# Antibody edits against a Tianweitania surface antigen domain-containing protein

Target: MSKADDVSVTTASIAGGQPADTQMISDQSTIRNAVSQADLSTLDQTGMAWTNDETGSRGAISSISEYADSGATCRKFVVSRESYNGVSLYDGDACLVNGRDWKMRAFKSM

Starting heavy and light variable domains, each numbered sequentially: VH: DVQLQESGPSLVKPSQTLSLTCSVTGDSISSGFWSWIRKFPGNRLEYMGFVLTPDFIFYNPSLKSRISITRDTSKNQYYLDLNSVTTEDTATYYCANLHRDYWGQGTLVTVSA VL: DIVLTQSPATLSVTPGNSVSLSCRASQSVSSALHWYQQKSHESPRLLIKYASTLASGIPSRFSGSGSGTDFTLSINSVETEDFGMYFCQQAELQPFTFGGGTKLEIK

Predicted complex (target, then binder):
């Protein structure tokens, strides 16, 4: 299970069957994993779908670009998230830590 | 240098379909959120929806099933179709990518008998 | 939909004076609140993103503040080129929504 220490999650609330912060944390982990696993050498810029069976959320990731920051490999992207609250759009930034683990460094409403 | 340009009719009769094209130069529409926004007389702005991919499109519920947004990446164009228009659909229509701060010039569409 | 209420509807100001424009959201939008300027016959122009970040190329006399539901756009020492409409826009939840606007008039 991916570690849930991504930035930008604020507070938990209870909605339906799971707290809102718990669903956001799970969705961020799903999105981060999809971004980290994308093969940019074969991926065109048309986007890729993501789904989270745990939360029922889904959406699409687009505009993935890779860059270096202070020696770390990072990926910027944009993503849509359809969840029980509705649809939101995000800027994301994820960086490779310790040479093998990706962390979500920023995840911010557009 | 990125440019978005709306094109289509300036006058549409009630009950017809309003069809607009956004032509994009200087950036590719294959990625990002490509939107339609309209401004009514009296300066009220309404976000109509976006296309991200052919399989992920959002429509403002206020437009219900009257709206369709599609794209053609080979022409670098995306489109608005608004069915069954009434005089209340008279507005200036903009294509836009809000995240990249791109706006078209806007095109006034009048719906009148 | 998240309703954004802007006040005042019209604001008359003598160039050189400072003004503040208000935007209130019907529910929290956190910091996902942007400000646009629109002059007659032009497209909207982004001024402030994320409540307080000045957009590229915008003069430093513009500033924004607030979070949650109450937001303010401030213009220090208004210039004659600043007249026009000002809109807030929330980006927290689809559909994105805009405020009704404040018309800034040069007195």
């Amino acid at each position: 299970m991916s570690k849930a220490d991504d930035v930008s999650v604020t507070t938990a609330s209870i909605a339906g069957g799971q707290p809102a912060d718990t669903q956001m944390i799970s969705d961020q982990s799903t999105i981060r994993n999809a971004v980290s696993q994308a093969d940019l050498s074969t991926l065109d810029q048309t986007g890729m779908a993501w789904t989270n069976d745990e939360t029922g959320s889904r959406g699409a990731i687009s505009s993935i670009s890779e860059y270096a920051d202070s020696g770390a490999t990072c990926r910027k992207f944009v993503v849509s998230r359809e969840s029980y609250n509705g649809v939101s759009l995000y800027d994301g930034d994820a960086c490779l830590v310790n040479g093998r683990d990706w962390k979500m460094r920023a995840f911010k409403s557009m | 240098d990125v440019q978005l340009q709306e094109s289509g009719p300036s006058l549409v009769k009630p009950s017809q379909t309003l069809s607009l094209t956004c032509s994009v130069t200087g950036d590719s529409i294959s990625s990002g959120f490509w939107s339609w926004i309209r401004k009514f007389p009296g300066n009220r702005l309404e976000y109509m929806g976006f296309v991200l991919t052919p399989d992920f499109i959002f429509y403002n519920p206020s437009l219900k099933s009257r709206i369709s947004i599609t794209r053609d990446t080979s022409k670098n164009q995306y489109y608005l179709d608004l069915n069954s228009v009434t005089t209340e659909d008279t507005a200036t229509y903009y294509c836009a990518n809000l995240h990249r701060d791109y706006w078209g010039q806007g095109t006034l569409v009048t719906v009148s008998a | 939909d998240i309703v954004l209420t802007q006040s005042p509807a019209t604001l008359s100001v003598t160039p050189g004076n400072s003004v503040s424009l208000s935007c209130r959201a019907s529910q929290s939008v956190s910091s996902a609140l942007h400000w646009y300027q629109q002059k007659s016959h032009e497209s909207p122009r982004l001024l402030i993103k994320y409540a307080s970040t000045l957009a590229s190329g915008i003069p430093s006399r513009f500033s924004g503040s607030g979070s949650g539901t109450d937001f303010t756009l401030s213009i220090n020492s208004v210039e004659t080129e600043d007249f026009g409409m000002y809109f807030c826009q929330q980006a927290e939840l689809q559909p994105f929504t805009f405020g009704g606007g404040t018309k800034l008039e040069i007195k």

All structures and outcomes here come from computer predictions of the interface, not from measurement.

## The loops along the target's strands

Light Ala91 grazes target Ser109 and Met110, while light Glu92 hydrogen-bonds to Ser88 and Ser109. What is the predicted binding consequence of light alanine 91 to isoleucine with light glutamate 92 to serine?

Decline. Ile91 rests against Met110, but Ser92 keeps only its backbone bond to Ser88, and light His34 loses a bond to Met110's backbone. The lost bonds may outweigh the added packing.

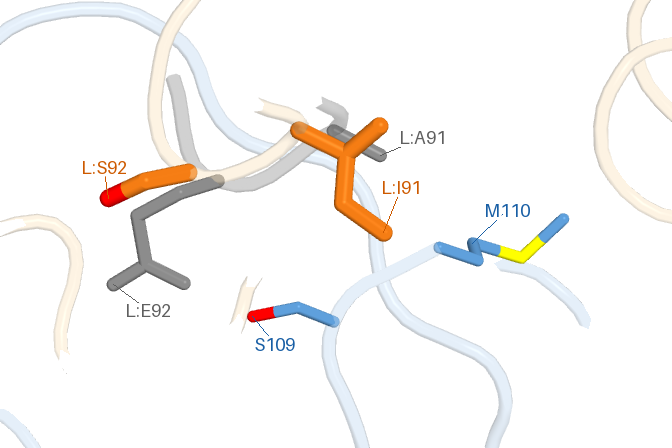
Light alanine 91 to isoleucine and glutamate 92 to serine near Ser109 and Met110, with old side chains gray, new ones orange and target residues blue. Each close-up shows one of several predicted models, with close polar atoms joined by dashes; only those that persist from model to model count as bonds in the text.

Heavy Phe56 lies against target Gly59, Ala60 and Ser80. True or false: with heavy phenylalanine 56 to asparagine and light glutamate 92 to leucine, predicted binding roughly equals the running best's?

False; it is far worse. The complex cannot be placed reliably, so new contacts are unknown. Losing either the ring's cover or Glu92's side-chain bond could be responsible.

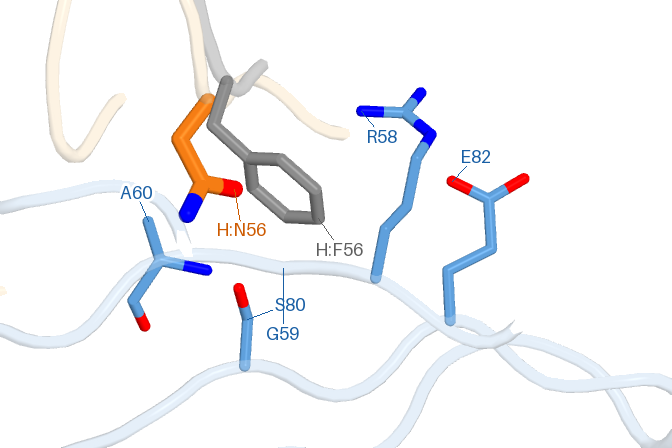
Heavy phenylalanine 56 to asparagine, overlaid on the earlier pose near target Gly59, Ala60 and Ser80.

Heavy His99 hydrogen-bonds to target Asp91 and presses against Met110; light Gln94 meets Val87 backbone to backbone. Will heavy histidine 99 to serine with light glutamine 94 to phenylalanine engage the target more strongly in the model?

No, far less strongly. Phe94 preserves the backbone bond, but Ser99, probably too short to reach Asp91, only brushes Met110. Heavy Phe33 also leaves target Val78 and Ser80.

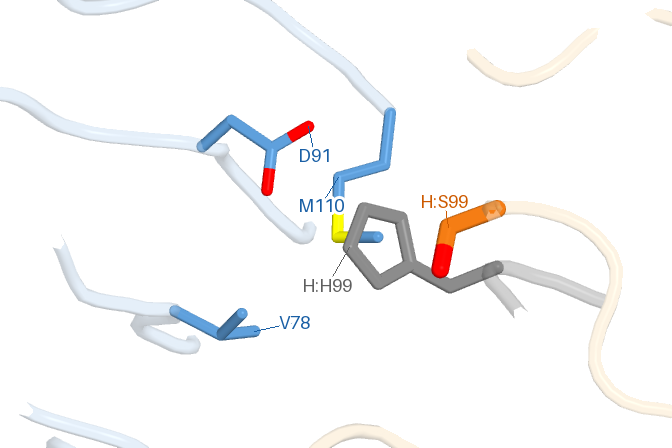
Heavy histidine 99 to serine near target Val78, Asp91 and Met110.

Heavy Ser31 hydrogen-bonds to target Ser63, and heavy Thr53 skims Thr46 and Gly47. Is predicted binding weaker or stronger with heavy serine 31 to asparagine and heavy threonine 53 to serine?

Neither, so the starting design remains the running best. Asn31 touches Ser63 without the bond, and Ser53 settles against Thr46. This edge seems tolerant of modest polar swaps.

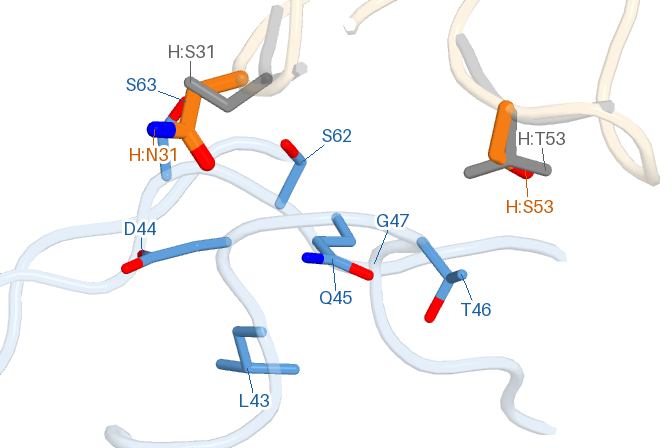
Heavy serine 31 to asparagine and threonine 53 to serine near target Thr46, Gly47 and Ser63.

Light Tyr50 leans on target Lys108 and hydrogen-bonds to Asp91 and Ser109's backbone. Is light tyrosine 50 to glutamine, with heavy phenylalanine 56 to glutamate over Gly59 and Ala60, a predicted help, a hindrance or neither?

A large hindrance, with no trustworthy pose. Flexible polar side chains probably replace flat rings poorly, though the two edits cannot be separated.

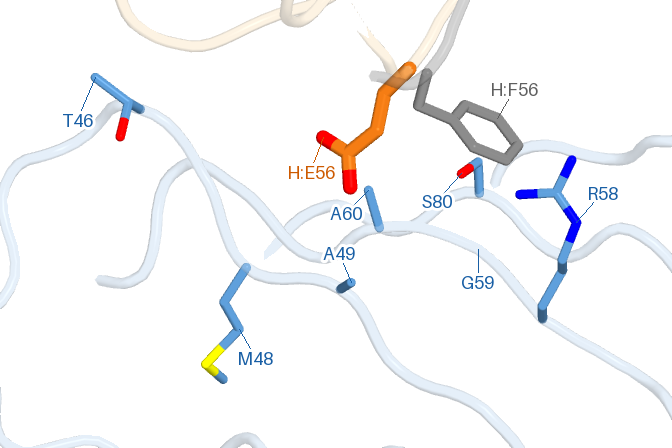
Heavy phenylalanine 56 to glutamate, overlaid on the earlier pose near target Arg58, Gly59, Ala60 and Ser80.

Heavy His99 and light Glu92 bond to target Asp91 and Ser109, respectively. What word describes the predicted effect of heavy histidine 99 to alanine with light glutamate 92 to phenylalanine?

Decline, and a steep one. The pose is uncertain, but neither new side chain can hydrogen-bond, which plausibly costs both anchors.

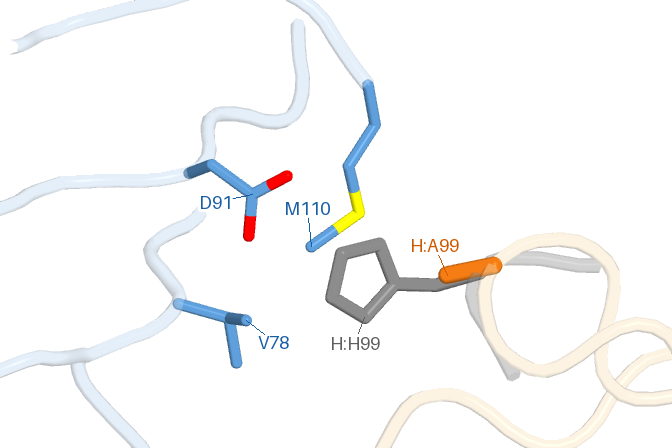
Heavy histidine 99 to alanine, overlaid on the earlier pose near target Val78, Asp91 and Met110.

Consider heavy histidine 99 to tyrosine, beside target Asp91 and Met110, with light glutamine 94 to phenylalanine, against Val87. True or false: this variant and the running best are expected to bind about equally?

False; the variant is predicted to bind worse. Both positions keep their contacts, but heavy Phe33 leaves Val78 and Ser80, and heavy Ser31 loses its Ser63 bond. Still, with the same Phe94, tyrosine fares better than serine did, suggesting that reaching Asp91 and Met110 matters.

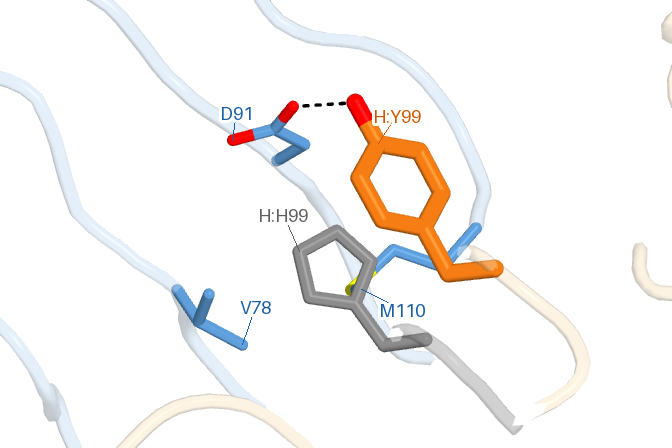
Heavy histidine 99 to tyrosine near target Val78, Asp91 and Met110.

## The heavy loops and the target's last residues

Heavy Leu52 sits against target Ala60 and Ser62, and light Ala32 hardly reaches Ser109. Will heavy leucine 52 to phenylalanine with light alanine 32 to threonine strengthen predicted binding?

Yes, and both edits enter the running best. Phe52 extends over Val78, Val79 and Ser80, Thr32 meets Ser109, and heavy Phe56 gains Glu82 and Val87. Fuller coverage of the strands likely outweighs the bonds lost by heavy Ser31 and light His34.

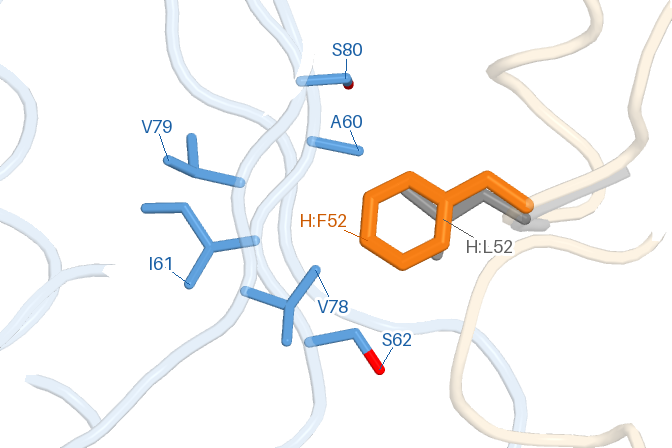
Heavy leucine 52 to phenylalanine near target Ala60, Ser62, Val78, Val79 and Ser80.

Heavy Arg100 makes only glancing contact with target Ser63, as does light Ala91 with Ser109 and Met110. Weaker or stronger in the model: heavy arginine 100 to lysine with light alanine 91 to arginine?

Stronger, and both carry forward. Lys100 has no lasting contact, while Arg91 lies against Met110. Heavy Ser31 regains its bond, and heavy Phe52 reaches Ile61. Ile91 also touched Met110, in a variant that fared worse, so that contact alone cannot explain the gain.

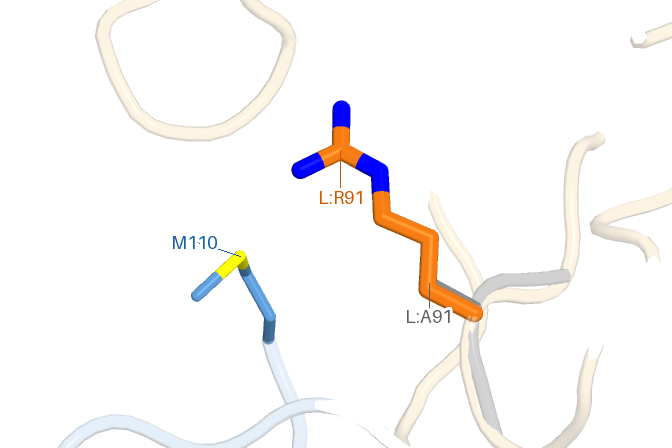
Light alanine 91 to arginine beside target Met110.

Heavy Phe33 spans target Val78, Ser80, Leu89 and Met110, and heavy Pro54 touches Thr46. What is your verdict on heavy phenylalanine 33 to leucine with heavy proline 54 to glycine: a predicted help, a hindrance or neither?

A help, giving a new running best. Leu33 keeps only Leu89, and Gly54 and heavy Ser31 drop out of contact. However, heavy Phe52 trades Ile61 for Leu89, and heavy Thr53 hydrogen-bonds to Ser62. A smaller neighbor or a more flexible loop may let them settle.

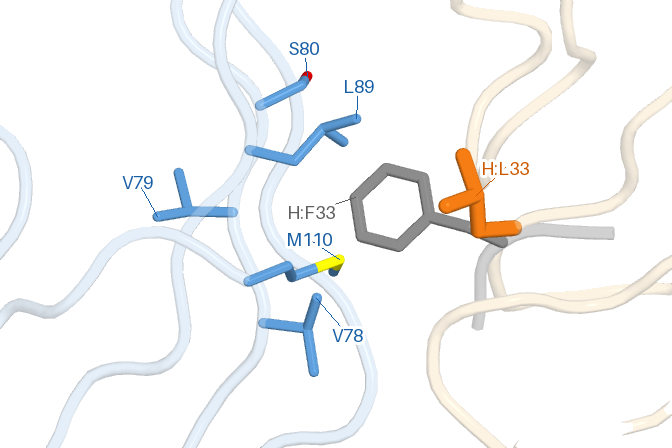
Heavy phenylalanine 33 to leucine near target Val78, Ser80, Leu89 and Met110.

## Around target Leu89 and Lys108

Heavy Leu33 touches target Leu89; light Tyr50 now covers Lys108 and Met110 and bonds to Ser109's backbone. What is predicted for heavy leucine 33 to phenylalanine with light tyrosine 50 to glutamate?

Decline, by a wide margin. Phe33 recovers its former contacts, but heavy Phe52 loses Leu89, and Glu50 merely grazes Ser109 and Met110. Losing the tyrosine's packing and bond probably hurts, and nearby target Asp91 may repel glutamate.

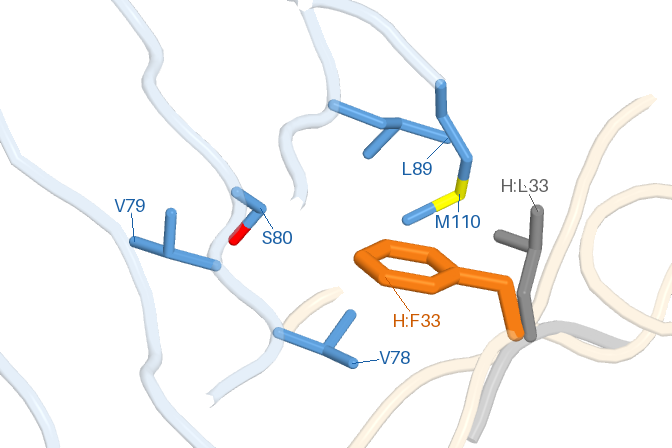
Heavy leucine 33 to phenylalanine near target Val78, Ser80, Leu89 and Met110.

Take heavy leucine 33 to tryptophan, at target Leu89, with light tyrosine 50 to arginine, at Lys108 through Met110. True or false: predicted binding stays about level with the running best?

False; it is worse. Trp33 adds Met110, while Arg50 keeps Lys108 and the Ser109 bond but gives up Met110. Heavy His99 also fits less closely against Asp91. Arginine's length may mimic tyrosine only partly, or tryptophan may crowd the site.

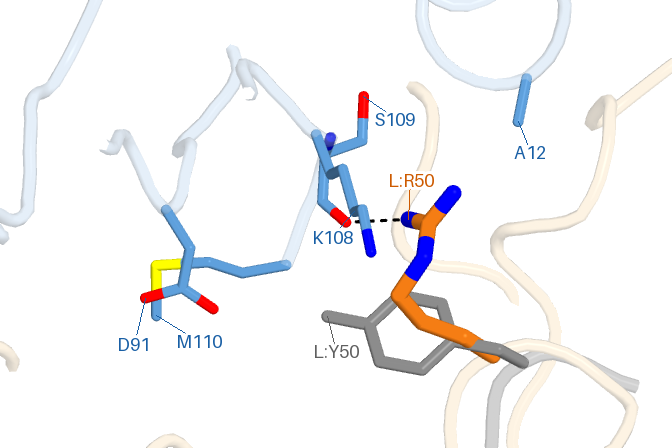
Light tyrosine 50 to arginine near target Asp91, Lys108, Ser109 and Met110.

At those same contacts, will heavy leucine 33 to glycine with light tyrosine 50 to threonine give a stronger modelled hold on the target?

No, a much weaker one. Gly33 has no steady contact, and Thr50 scarcely reaches Ser109. Both seem too small to fill the space left behind.

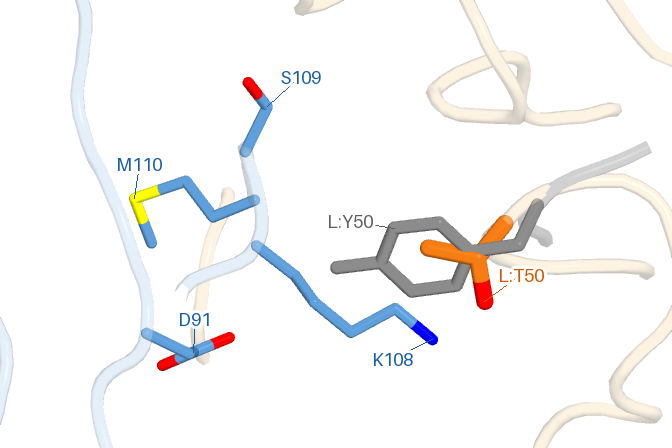
Light tyrosine 50 to threonine near target Asp91, Lys108, Ser109 and Met110.

## Around target Val87 and Asp91

Heavy Phe56 covers target Gly59, Ser80, Glu82 and Val87, and heavy Phe58 also touches Val87. Is binding predicted to be weaker or stronger with heavy phenylalanine 56 to glutamate and heavy phenylalanine 58 to tryptophan?

Far weaker, and no dependable pose emerges. Glutamate would remove a ring and put negative charge near Glu82, though tryptophan's bulk could contribute too.

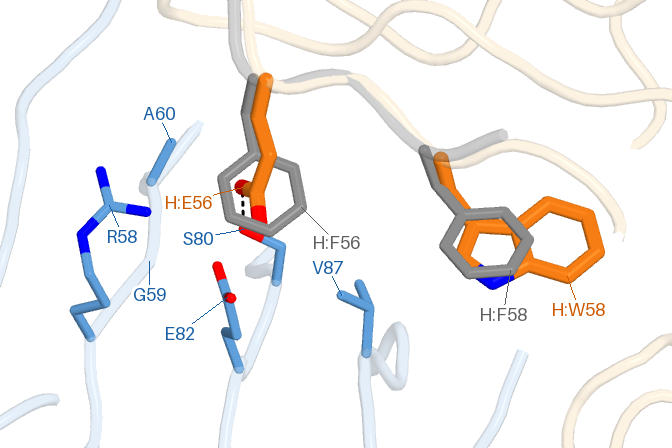
Heavy phenylalanine 56 to glutamate and phenylalanine 58 to tryptophan, overlaid on the earlier pose near target Gly59, Ser80, Glu82 and Val87.

Heavy His99 still holds target Asp91 and Met110, and light Gln94 still pairs with Val87. On the present running best, is heavy histidine 99 to tyrosine with light glutamine 94 to phenylalanine a predicted help, a hindrance or neither?

A large hindrance. Both keep their contacts and Tyr99 adds Val78, but heavy Phe56 slips off Ser80, Glu82 and Val87 toward Ala60. Either larger side chain may shift how the antibody sits.

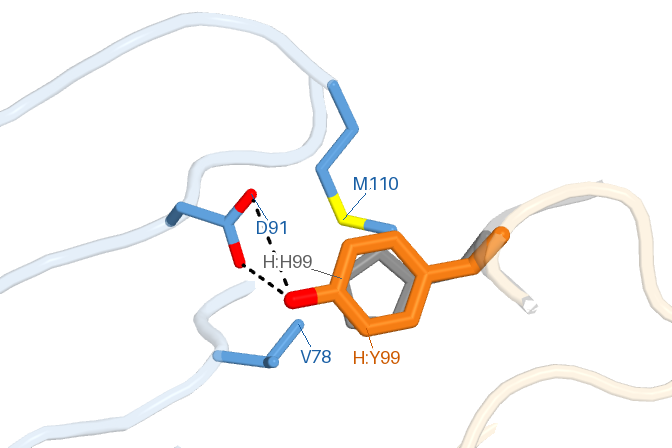
Heavy histidine 99 to tyrosine near target Val78, Asp91 and Met110.

## What the target wants

The overall best carries heavy Leu33, Phe52, Gly54 and Lys100 with light Thr32 and Arg91, and is predicted to bind far better than the start, in a confident pose.

Its sequences: VH: DVQLQESGPSLVKPSQTLSLTCSVTGDSISSGLWSWIRKFPGNRLEYMGFVFTGDFIFYNPSLKSRISITRDTSKNQYYLDLNSVTTEDTATYYCANLHKDYWGQGTLVTVSA VL: DIVLTQSPATLSVTPGNSVSLSCRASQSVSSTLHWYQQKSHESPRLLIKYASTLASGIPSRFSGSGSGTDFTLSINSVETEDFGMYFCQQRELQPFTFGGGTKLEIK

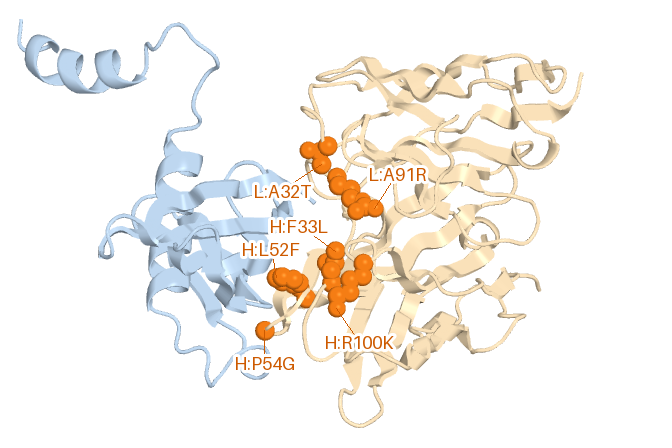
The final complex, with the target pale blue, the binder pale orange and side chains that differ from the start as orange spheres.

The predictions favor aromatic cover across the target's strands: heavy Phe52 over Ala60 and Val78 through Ser80, and heavy Phe56 and Phe58 around Val87. Heavy Phe50 and a medium-sized hydrophobe, heavy Leu33, meet Leu89.

They also favor well-placed hydrogen bonds: heavy His99 to target Asp91, heavy Thr53 to Ser62, light Glu92 to Ser88 and Ser109, and light Gln94's backbone to Val87. At the target's end, light Tyr50 supplies both a ring and a bond, with light Thr32, His34 and Arg91 alongside.

Because edits came in pairs, individual blame is uncertain. The predictions nonetheless argue against polar replacements for heavy Phe56, phenylalanine at light 94, and giving up heavy His99, light Tyr50 or light Glu92. Extra bulk looks worthwhile only where neighboring contacts largely survive it.